Designing an antibody Fv against a RelE/ParE family toxin

The target is a type II toxin-antitoxin system RelE/ParE family toxin from Candidatus Aeolococcaceae.

Target sequence: MRLLWSERALVDLGRAAEWSISQAEAVVNAMTWMAETGFSLGRHVAGAEDLYWPAPPLGVFYRVESETMHVLRVIDVRRRREPW

Starting Fv, numbered sequentially along each chain: VH: QVQLVQSGAEVKKPGASVKVSCKASGYTLTNNGISWVRQAPGQGIEWMGWILTYNGKTNYAQKVQGRVTMTTDRSTSTAYMDLRSLRSDDTAVYYCARDFVLETSKRLYRFFGIVWGQGTTVTVSS VL: DVVMTQSPLSLPVTLGQPASISCRSSQSLLYSDGNNYLNWFQQRPGQSPRRLIYKASNRASGVPDRFSGSGSGTDFTLKISRVEAEDVGFYYCMQDLNDPLTFGGGTKVEIK

Structure prediction before any mutation:
Amino acid sequence: MRLLWSERALVDLGRAAEWSISQAEAVVNAMTWMAETGFSLGRHVAGAEDLYWPAPPLGVFYRVESETMHVLRVIDVRRRREPW
Amino acid sequence: QVQLVQSGAEVKKPGASVKVSCKASGYTLTNNGISWVRQAPGQGIEWMGWILTYNGKTNYAQKVQGRVTMTTDRSTSTAYMDLRSLRSDDTAVYYCARDFVLETSKRLYRFFGIVWGQGTTVTVSS
Amino acid sequence: DVVMTQSPLSLPVTLGQPASISCRSSQSLLYSDGNNYLNWFQQRPGQSPRRLIYKASNRASGVPDRFSGSGSGTDFTLKISRVEAEDVGFYYCMQDLNDPLTFGGGTKVEIK
């Protein structure tokens, strides 16, 4: 399966790497493994084609279309708890 | 913690070949990229190429194109760099390093040198 | 290929004093995402290189805060605010915006 990263997901990944290169590596390794094996392990986001893979403290939003895995976002789940 | 352990030093004659190994310690070879670089005595660092472990795709530096082959063996978590038709100016320390080589719609994103091997000295002399 | 030019080639320093290393690229390393794709590596005697700085100004994990990177476009600087004995070795800039990856020629830092 081909693996493509959105420009936004790369920005997200770079922000994660600012505080932990090892957590950014863990995300890259997980998504690469899923693309290599064809096993998509993420859960469907309700009402959407998007999939979510938890990699605490990060989370990955992605989509699978026509034998291509598209990484859309890499979020820091700790930041989502703060209004600011 | 993943570490990269390289094969031992080699002494070769001009015209021979050398195959340097780079084994991931721990339980998996990286799922993305391995780059190879070299450093001649008293010189800077020269990038030689990368290999994507998940599909075997390679990209070689122009200076070594046609003389180098990079491969991986997932069953042993080992990457290899085979350099043929050796010359005295191939004398260097050869390093493997983990690399992000991430495809986007616009370009390849690179993040080189996440983890480095300890280096392999290759000496080419008559 | 992007040519990376470092200066100086040799930098003798006094312990506790600042040090500054310059790196120039033949092409802009500023990408449309707002990042400069310029890295600094340290190579201590007898060791493999390790990353100090990525994307021009970000310290890698475990790198002391006496190391800082700055610059944009084609001109970049690595600074050591107070040189310590363990800082002896070679320093390399490297660009990772364009293939092939290219390195500066290196700067030897030594205690005088």

Every structure and every verdict on binding here comes from a computed prediction, not from a measurement.

What happens with heavy Gly33Val + Glu103Lys? The mutant ranks far worse than the starting design, which remains the template, the design on which substitutions are made. Heavy Gly33 has no stable target contact, but heavy Glu103, in CDR-H3, forms a salt bridge with target Arg2, rests against Leu4 and hydrogen-bonds to Trp5, backbone to backbone. Lysine could repel that arginine, though the mutant cannot be placed reliably and either substitution may be responsible.

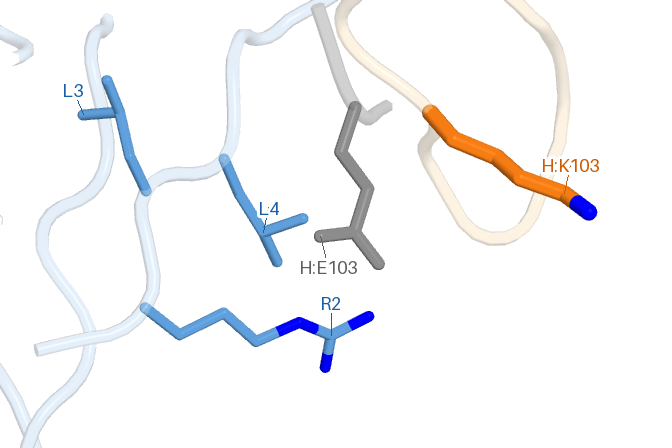
Heavy Glu103Lys is overlaid on the template's pose near target Arg2 and Leu4, with the old side chain gray, the new one orange and target residues blue. The close-ups each come from a single predicted structure, whose polar contacts are dashed; the discussion ignores those that don't recur across predictions.

How does heavy Leu102Arg fare? Predicted affinity decreases sharply. The leucine sits against target Trp5, Leu10 and Val28, and with arginine no convincing binding arrangement emerges. This hydrophobic patch probably offers a charged group too little in return for the water it must shed.

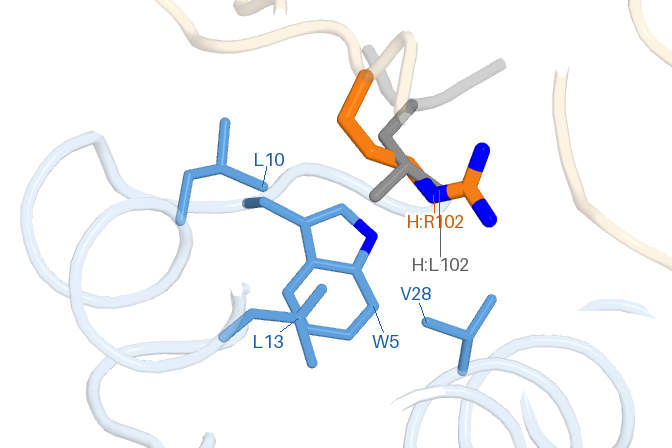
Heavy Leu102Arg is shown with target Trp5, Leu10, Leu13 and Val28.

Does heavy Asn31Ser, in CDR-H1, make a difference? Predicted binding is essentially unchanged, and the template keeps asparagine. Both residues hydrogen-bond to target Asn29 and lie against Thr32, so one small polar side chain seems able to stand in for another.

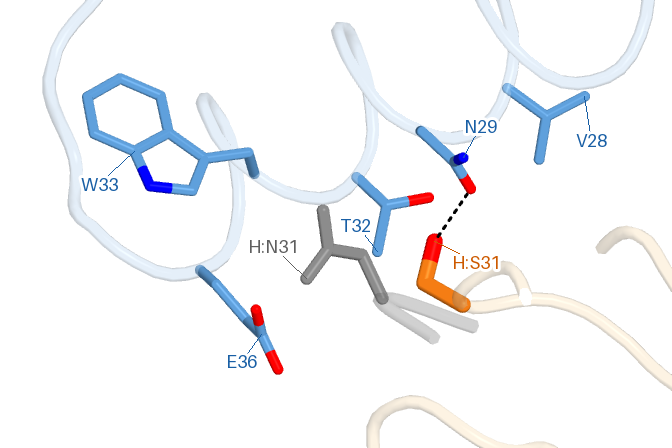
Heavy Asn31Ser appears beside target Asn29, Thr32 and Trp33.

What about heavy Phe111Glu, in CDR-H3? It ranks about the same and is not kept. The ring's contact with target Ile21 disappears, glutamate finds no lasting partner, and the Fv shifts. In this template, that contact appears dispensable.

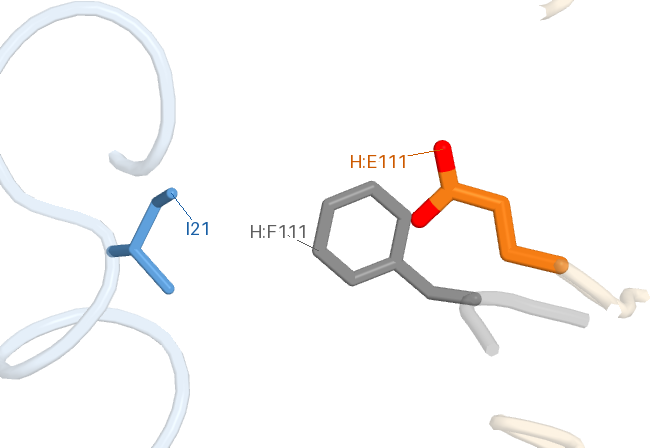
Heavy Phe111Glu is shown with target Ile21.

What does heavy Tyr109Arg + Ile114Tyr do to the same loop? Predicted affinity increases, and this mutant becomes the template. Heavy Arg109 retains the old tyrosine's contact with target Leu10 and adds a salt bridge to Glu7. Where heavy Ile114 lay against target Glu25, the new tyrosine meets Ala17 and Ile21 and hydrogen-bonds to Glu18. The Fv also moves, bringing heavy Phe111 onto target Leu10 and Gly14, and light Arg51 into a salt bridge with target Glu18. Both new side chains combine nonpolar surface with a polar tip, which plausibly suits helices bearing both hydrophobic and acidic residues, but neither can be credited alone.

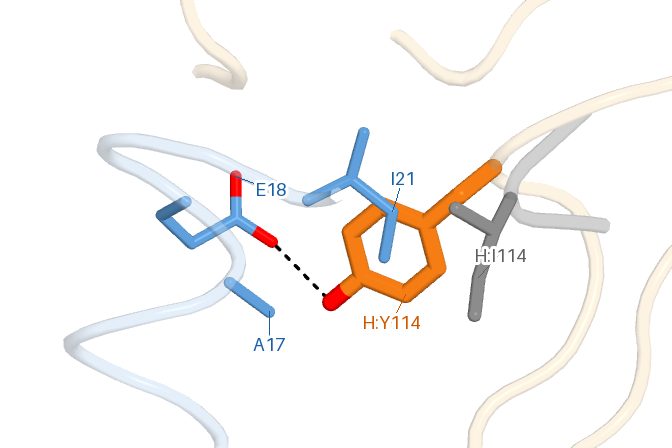
Heavy Ile114Tyr is shown near target Ala17, Glu18 and Ile21, with the earlier binder overlaid on the new pose.

How does this template respond to heavy Phe111Asp? The substitution is predicted to destabilize the complex severely. Heavy Phe111 now lies on target Leu10, Leu13 and Gly14, and the aspartate mutant has no dependable pose. Since glutamate was tolerated earlier, the cost may reflect the ring's new surroundings, or aspartate's shorter reach toward water.

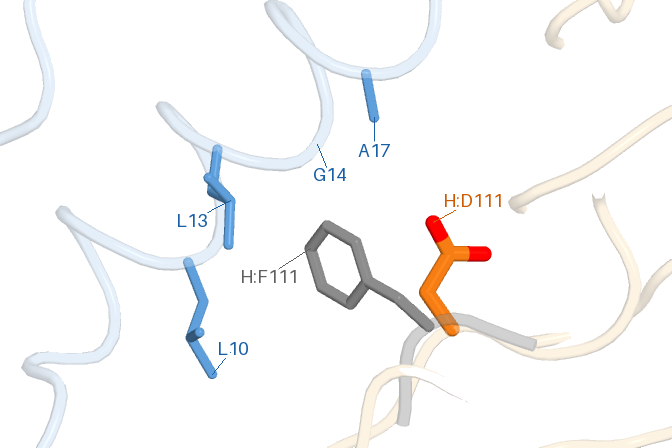
Heavy Phe111Asp is overlaid on the template's pose beside target Leu10, Leu13, Gly14 and Ala17.

Where does heavy Tyr54Arg + Glu103Trp land? It ranks far worse. Heavy Tyr54, in CDR-H2, normally rests on target Thr32 and Glu36, while heavy Glu103 pairs with target Arg2. Arginine near a target glutamate looks reasonable, but it replaces a flat packing surface, and tryptophan cannot form a salt bridge. Without a trustworthy model of the mutant complex, these possible costs cannot be separated.

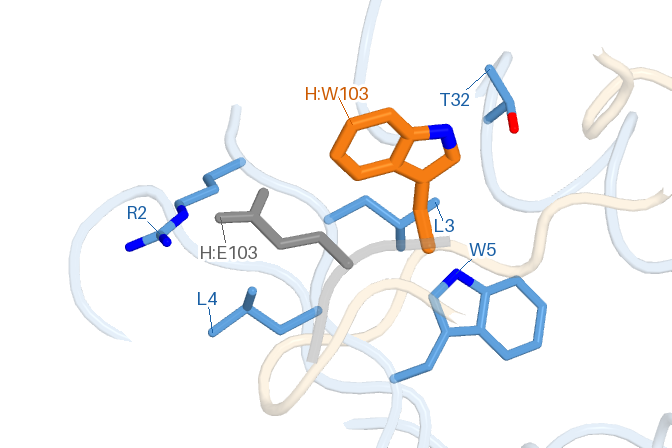
Heavy Glu103Trp is overlaid on the template's pose near target Arg2, Leu4, Trp5 and Thr32.

What follows from heavy Arg109Tyr + Tyr114Asp? Predicted binding is greatly reduced. The restored heavy Tyr109 still touches target Leu10 but has no salt bridge to Glu7, and heavy Asp114 keeps none of the ring's contacts. Light Arg51 also parts from target Glu18. Beyond undoing the earlier gains, the pair may put an unwelcome negative charge near the target's glutamates.

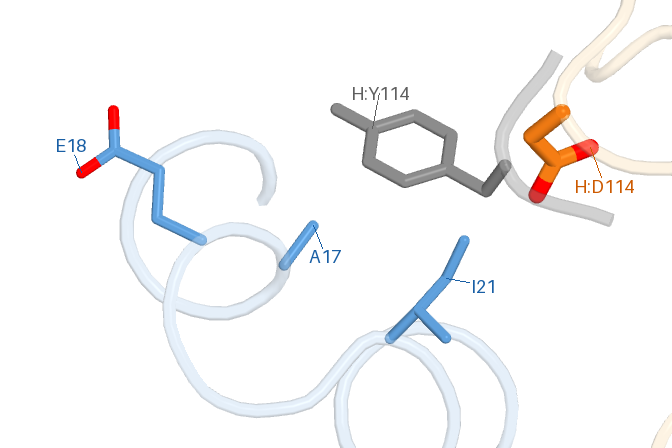
Heavy Tyr114Asp appears with target Ala17, Glu18 and Ile21.

Does heavy Asn32Leu help or hurt? It is predicted to weaken binding. The asparagine only grazes target Asn29, whereas leucine settles against Glu25 and Val28. Other contacts are gained too, although heavy Tyr114 loses target Ala17. The contacts do not readily explain the decline.

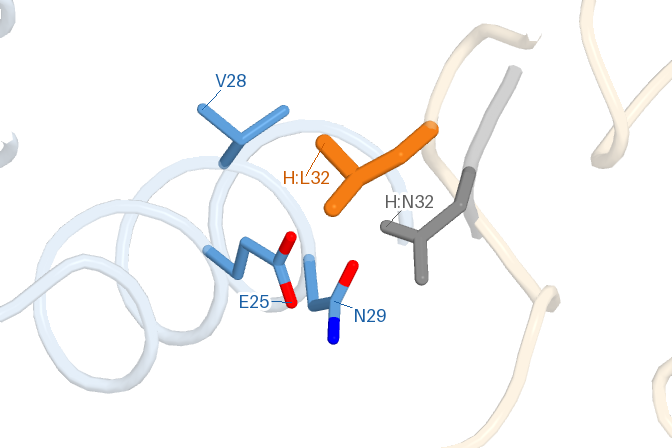
Heavy Asn32Leu is shown with target Glu25, Val28 and Asn29.

And heavy Tyr27Asn, also in CDR-H1? Predicted binding is improved, and the substitution joins the template. The tyrosine merely brushes target Glu25 and asparagine makes no persistent contact, so the benefit is probably indirect. Heavy Phe100 gains target Leu13, heavy Tyr114 hydrogen-bonds to target Glu25, and light Tyr54 does so to target Glu18. In exchange, heavy Phe111 leaves target Leu10 and Gly14, and heavy Tyr114 leaves target Ala17.

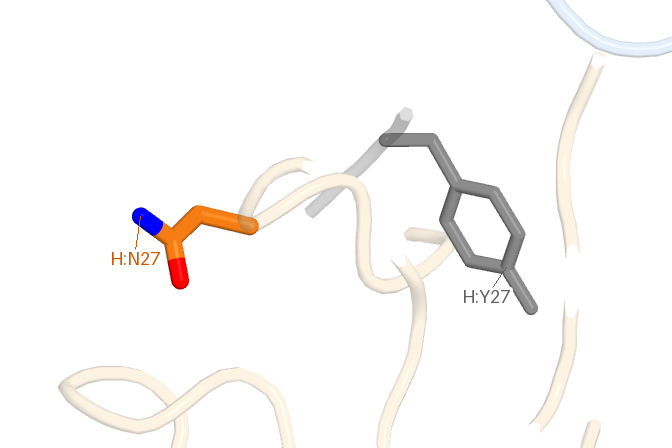
Heavy Tyr27Asn is shown with the earlier binder overlaid on the new pose and no target residue near enough to draw.

What is the effect of heavy Asn31Ile + Tyr114Phe? The mutant ranks worse than the new template. Isoleucine adds contact with target Trp33 but gives up the hydrogen bond to the backbone of Asn29. Phenylalanine stays on target Ile21 but, lacking a hydroxyl, cannot hydrogen-bond to Glu25. Either lost bond could outweigh the added nonpolar contact.

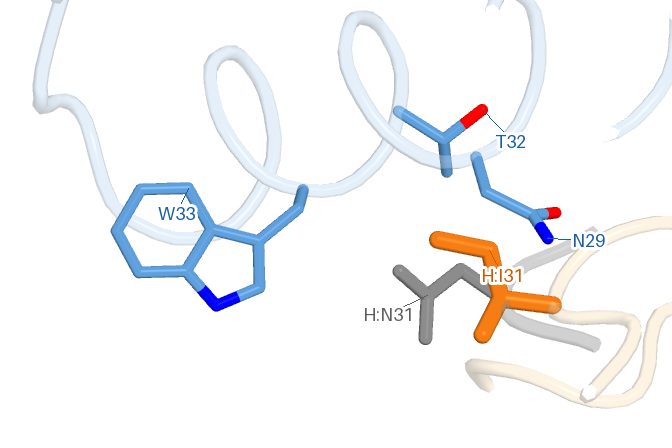
Heavy Asn31Ile appears beside target Asn29, Thr32 and Trp33.

How does heavy Tyr54Met + Thr104Tyr compare? Predicted affinity decreases steeply. In the template, heavy Tyr54 leans on target Trp33 and Glu36, and heavy Thr104 on target Leu10, whereas the mutant's position on the target is uncertain. Removing a ring at one site could cost packing, and adding one at the other could crowd the loop.

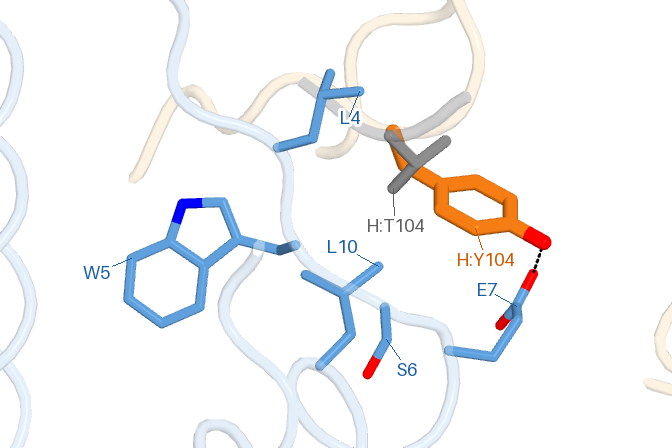
Heavy Thr104Tyr is shown with target Trp5, Glu7 and Leu10.

What comes of heavy Glu103Gln + Tyr114Phe? The pair is predicted to destabilize the complex. Glutamine preserves the contact with target Leu4 and the backbone bond to Trp5, but loses the salt bridge to Arg2. Phenylalanine lies along target Ala17, Glu18 and Ile21, again without the bond to Glu25. The charge and the hydroxyl may both matter, though neither is tested alone and contacts also rearrange elsewhere.

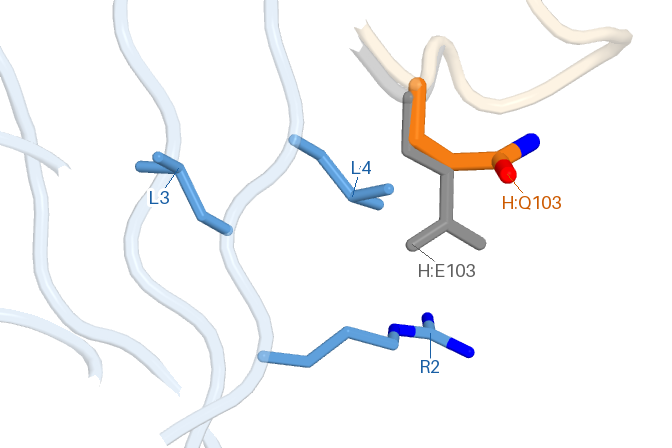
Heavy Glu103Gln appears with target Arg2, Leu3 and Leu4.

What if both chains change, with heavy Asn32Gly + light Tyr31Thr? This mutant ranks far worse. Glycine retains only a trace of the asparagine's contact with target Val28 and may loosen its loop. In CDR-L1, threonine loses the tyrosine's hydrogen bond to target Glu7. Heavy Tyr54 and Arg98 also lose some packing, so the damage may extend beyond the two sites.

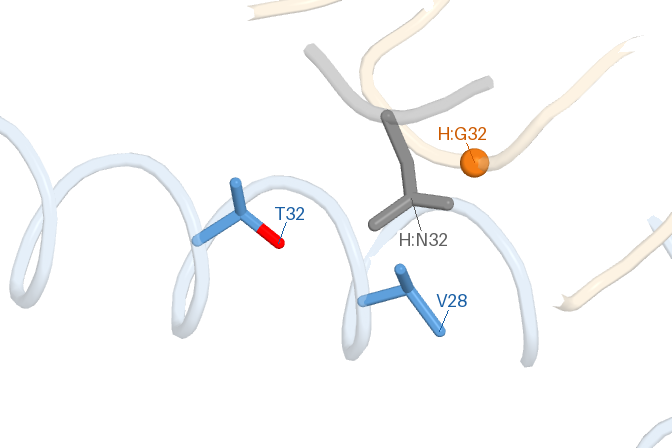
Heavy Asn32Gly is shown with target Val28 and Thr32.

What does heavy Thr104Val bring? It is predicted to weaken binding greatly. Valine is close to threonine in shape, yet it touches target Trp5 and Glu7 instead of Leu10. The threonine hydroxyl might help shape or solvate the loop, but the contacts alone do not account for so large an effect.

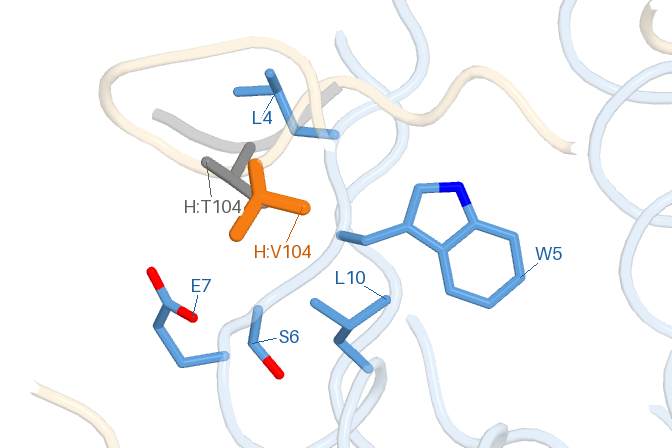
Heavy Thr104Val appears beside target Trp5, Glu7 and Leu10.

How does the complex take heavy Phe111Val + light Tyr54Ile? Predicted binding is much reduced. Heavy Val111 gives up target Ile21 and only skims Leu10 and Leu13. Light Ile54 reaches target Ile21 but loses the tyrosine's packing and hydrogen bond with Glu18. The Fv shifts, and heavy Thr30 and Asn31 lose their hydrogen bonds to target Asn29, suggesting that one or both rings help orient the whole binder.

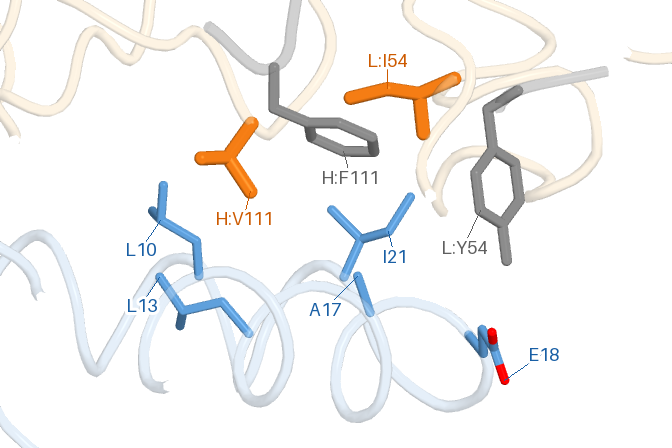
Heavy Phe111Val + light Tyr54Ile is shown with target Leu10, Leu13, Glu18 and Ile21.

The best design overall carries heavy Tyr27Asn + Tyr109Arg + Ile114Tyr. It ranks far better than the start, and its interface is modelled with confidence.

Final sequence: VH: QVQLVQSGAEVKKPGASVKVSCKASGNTLTNNGISWVRQAPGQGIEWMGWILTYNGKTNYAQKVQGRVTMTTDRSTSTAYMDLRSLRSDDTAVYYCARDFVLETSKRLRRFFGYVWGQGTTVTVSS VL: DVVMTQSPLSLPVTLGQPASISCRSSQSLLYSDGNNYLNWFQQRPGQSPRRLIYKASNRASGVPDRFSGSGSGTDFTLKISRVEAEDVGFYYCMQDLNDPLTFGGGTKVEIK

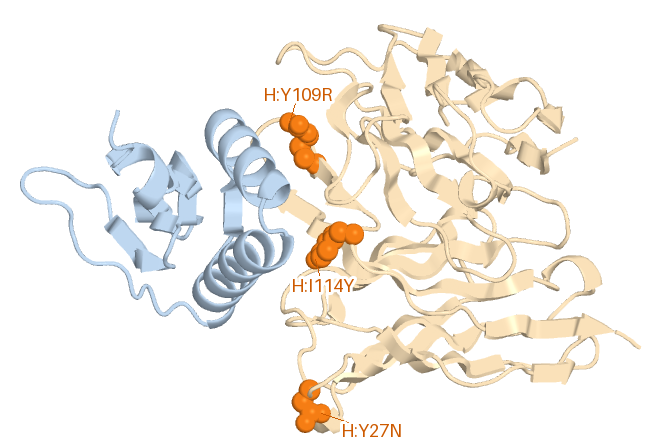
The whole final complex is shown with the target pale blue, the binder pale orange and the side chains that differ from the start as orange spheres.

Against this target, the predictions favor a CDR-H3 with a hydrophobic center and well-matched polar partners around it. Heavy Leu102 covers target Trp5, Leu10 and Val28, while heavy Phe100, never varied, spans target Leu13, Ile21, Ala24 and Val28. Around them, acidic heavy Glu103 meets target Arg2, basic heavy Arg109 and Arg98 meet target Glu7 and Glu25, and heavy Tyr114, light Tyr31 and light Tyr54 hydrogen-bond to target glutamates. Support for these outer residues comes from modelled contacts and paired substitutions, so their individual worth is uncertain.

The predictions also favor a small polar residue at heavy 31, asparagine at heavy 27 and 32, and threonine at heavy 104, and give no reason to replace the rings at heavy 54 and 111. They argue against arginine in the hydrophobic patch, aspartate at heavy 111, giving up salt bridges or tyrosine hydrogen bonds, and assuming that more nonpolar contact makes a better design.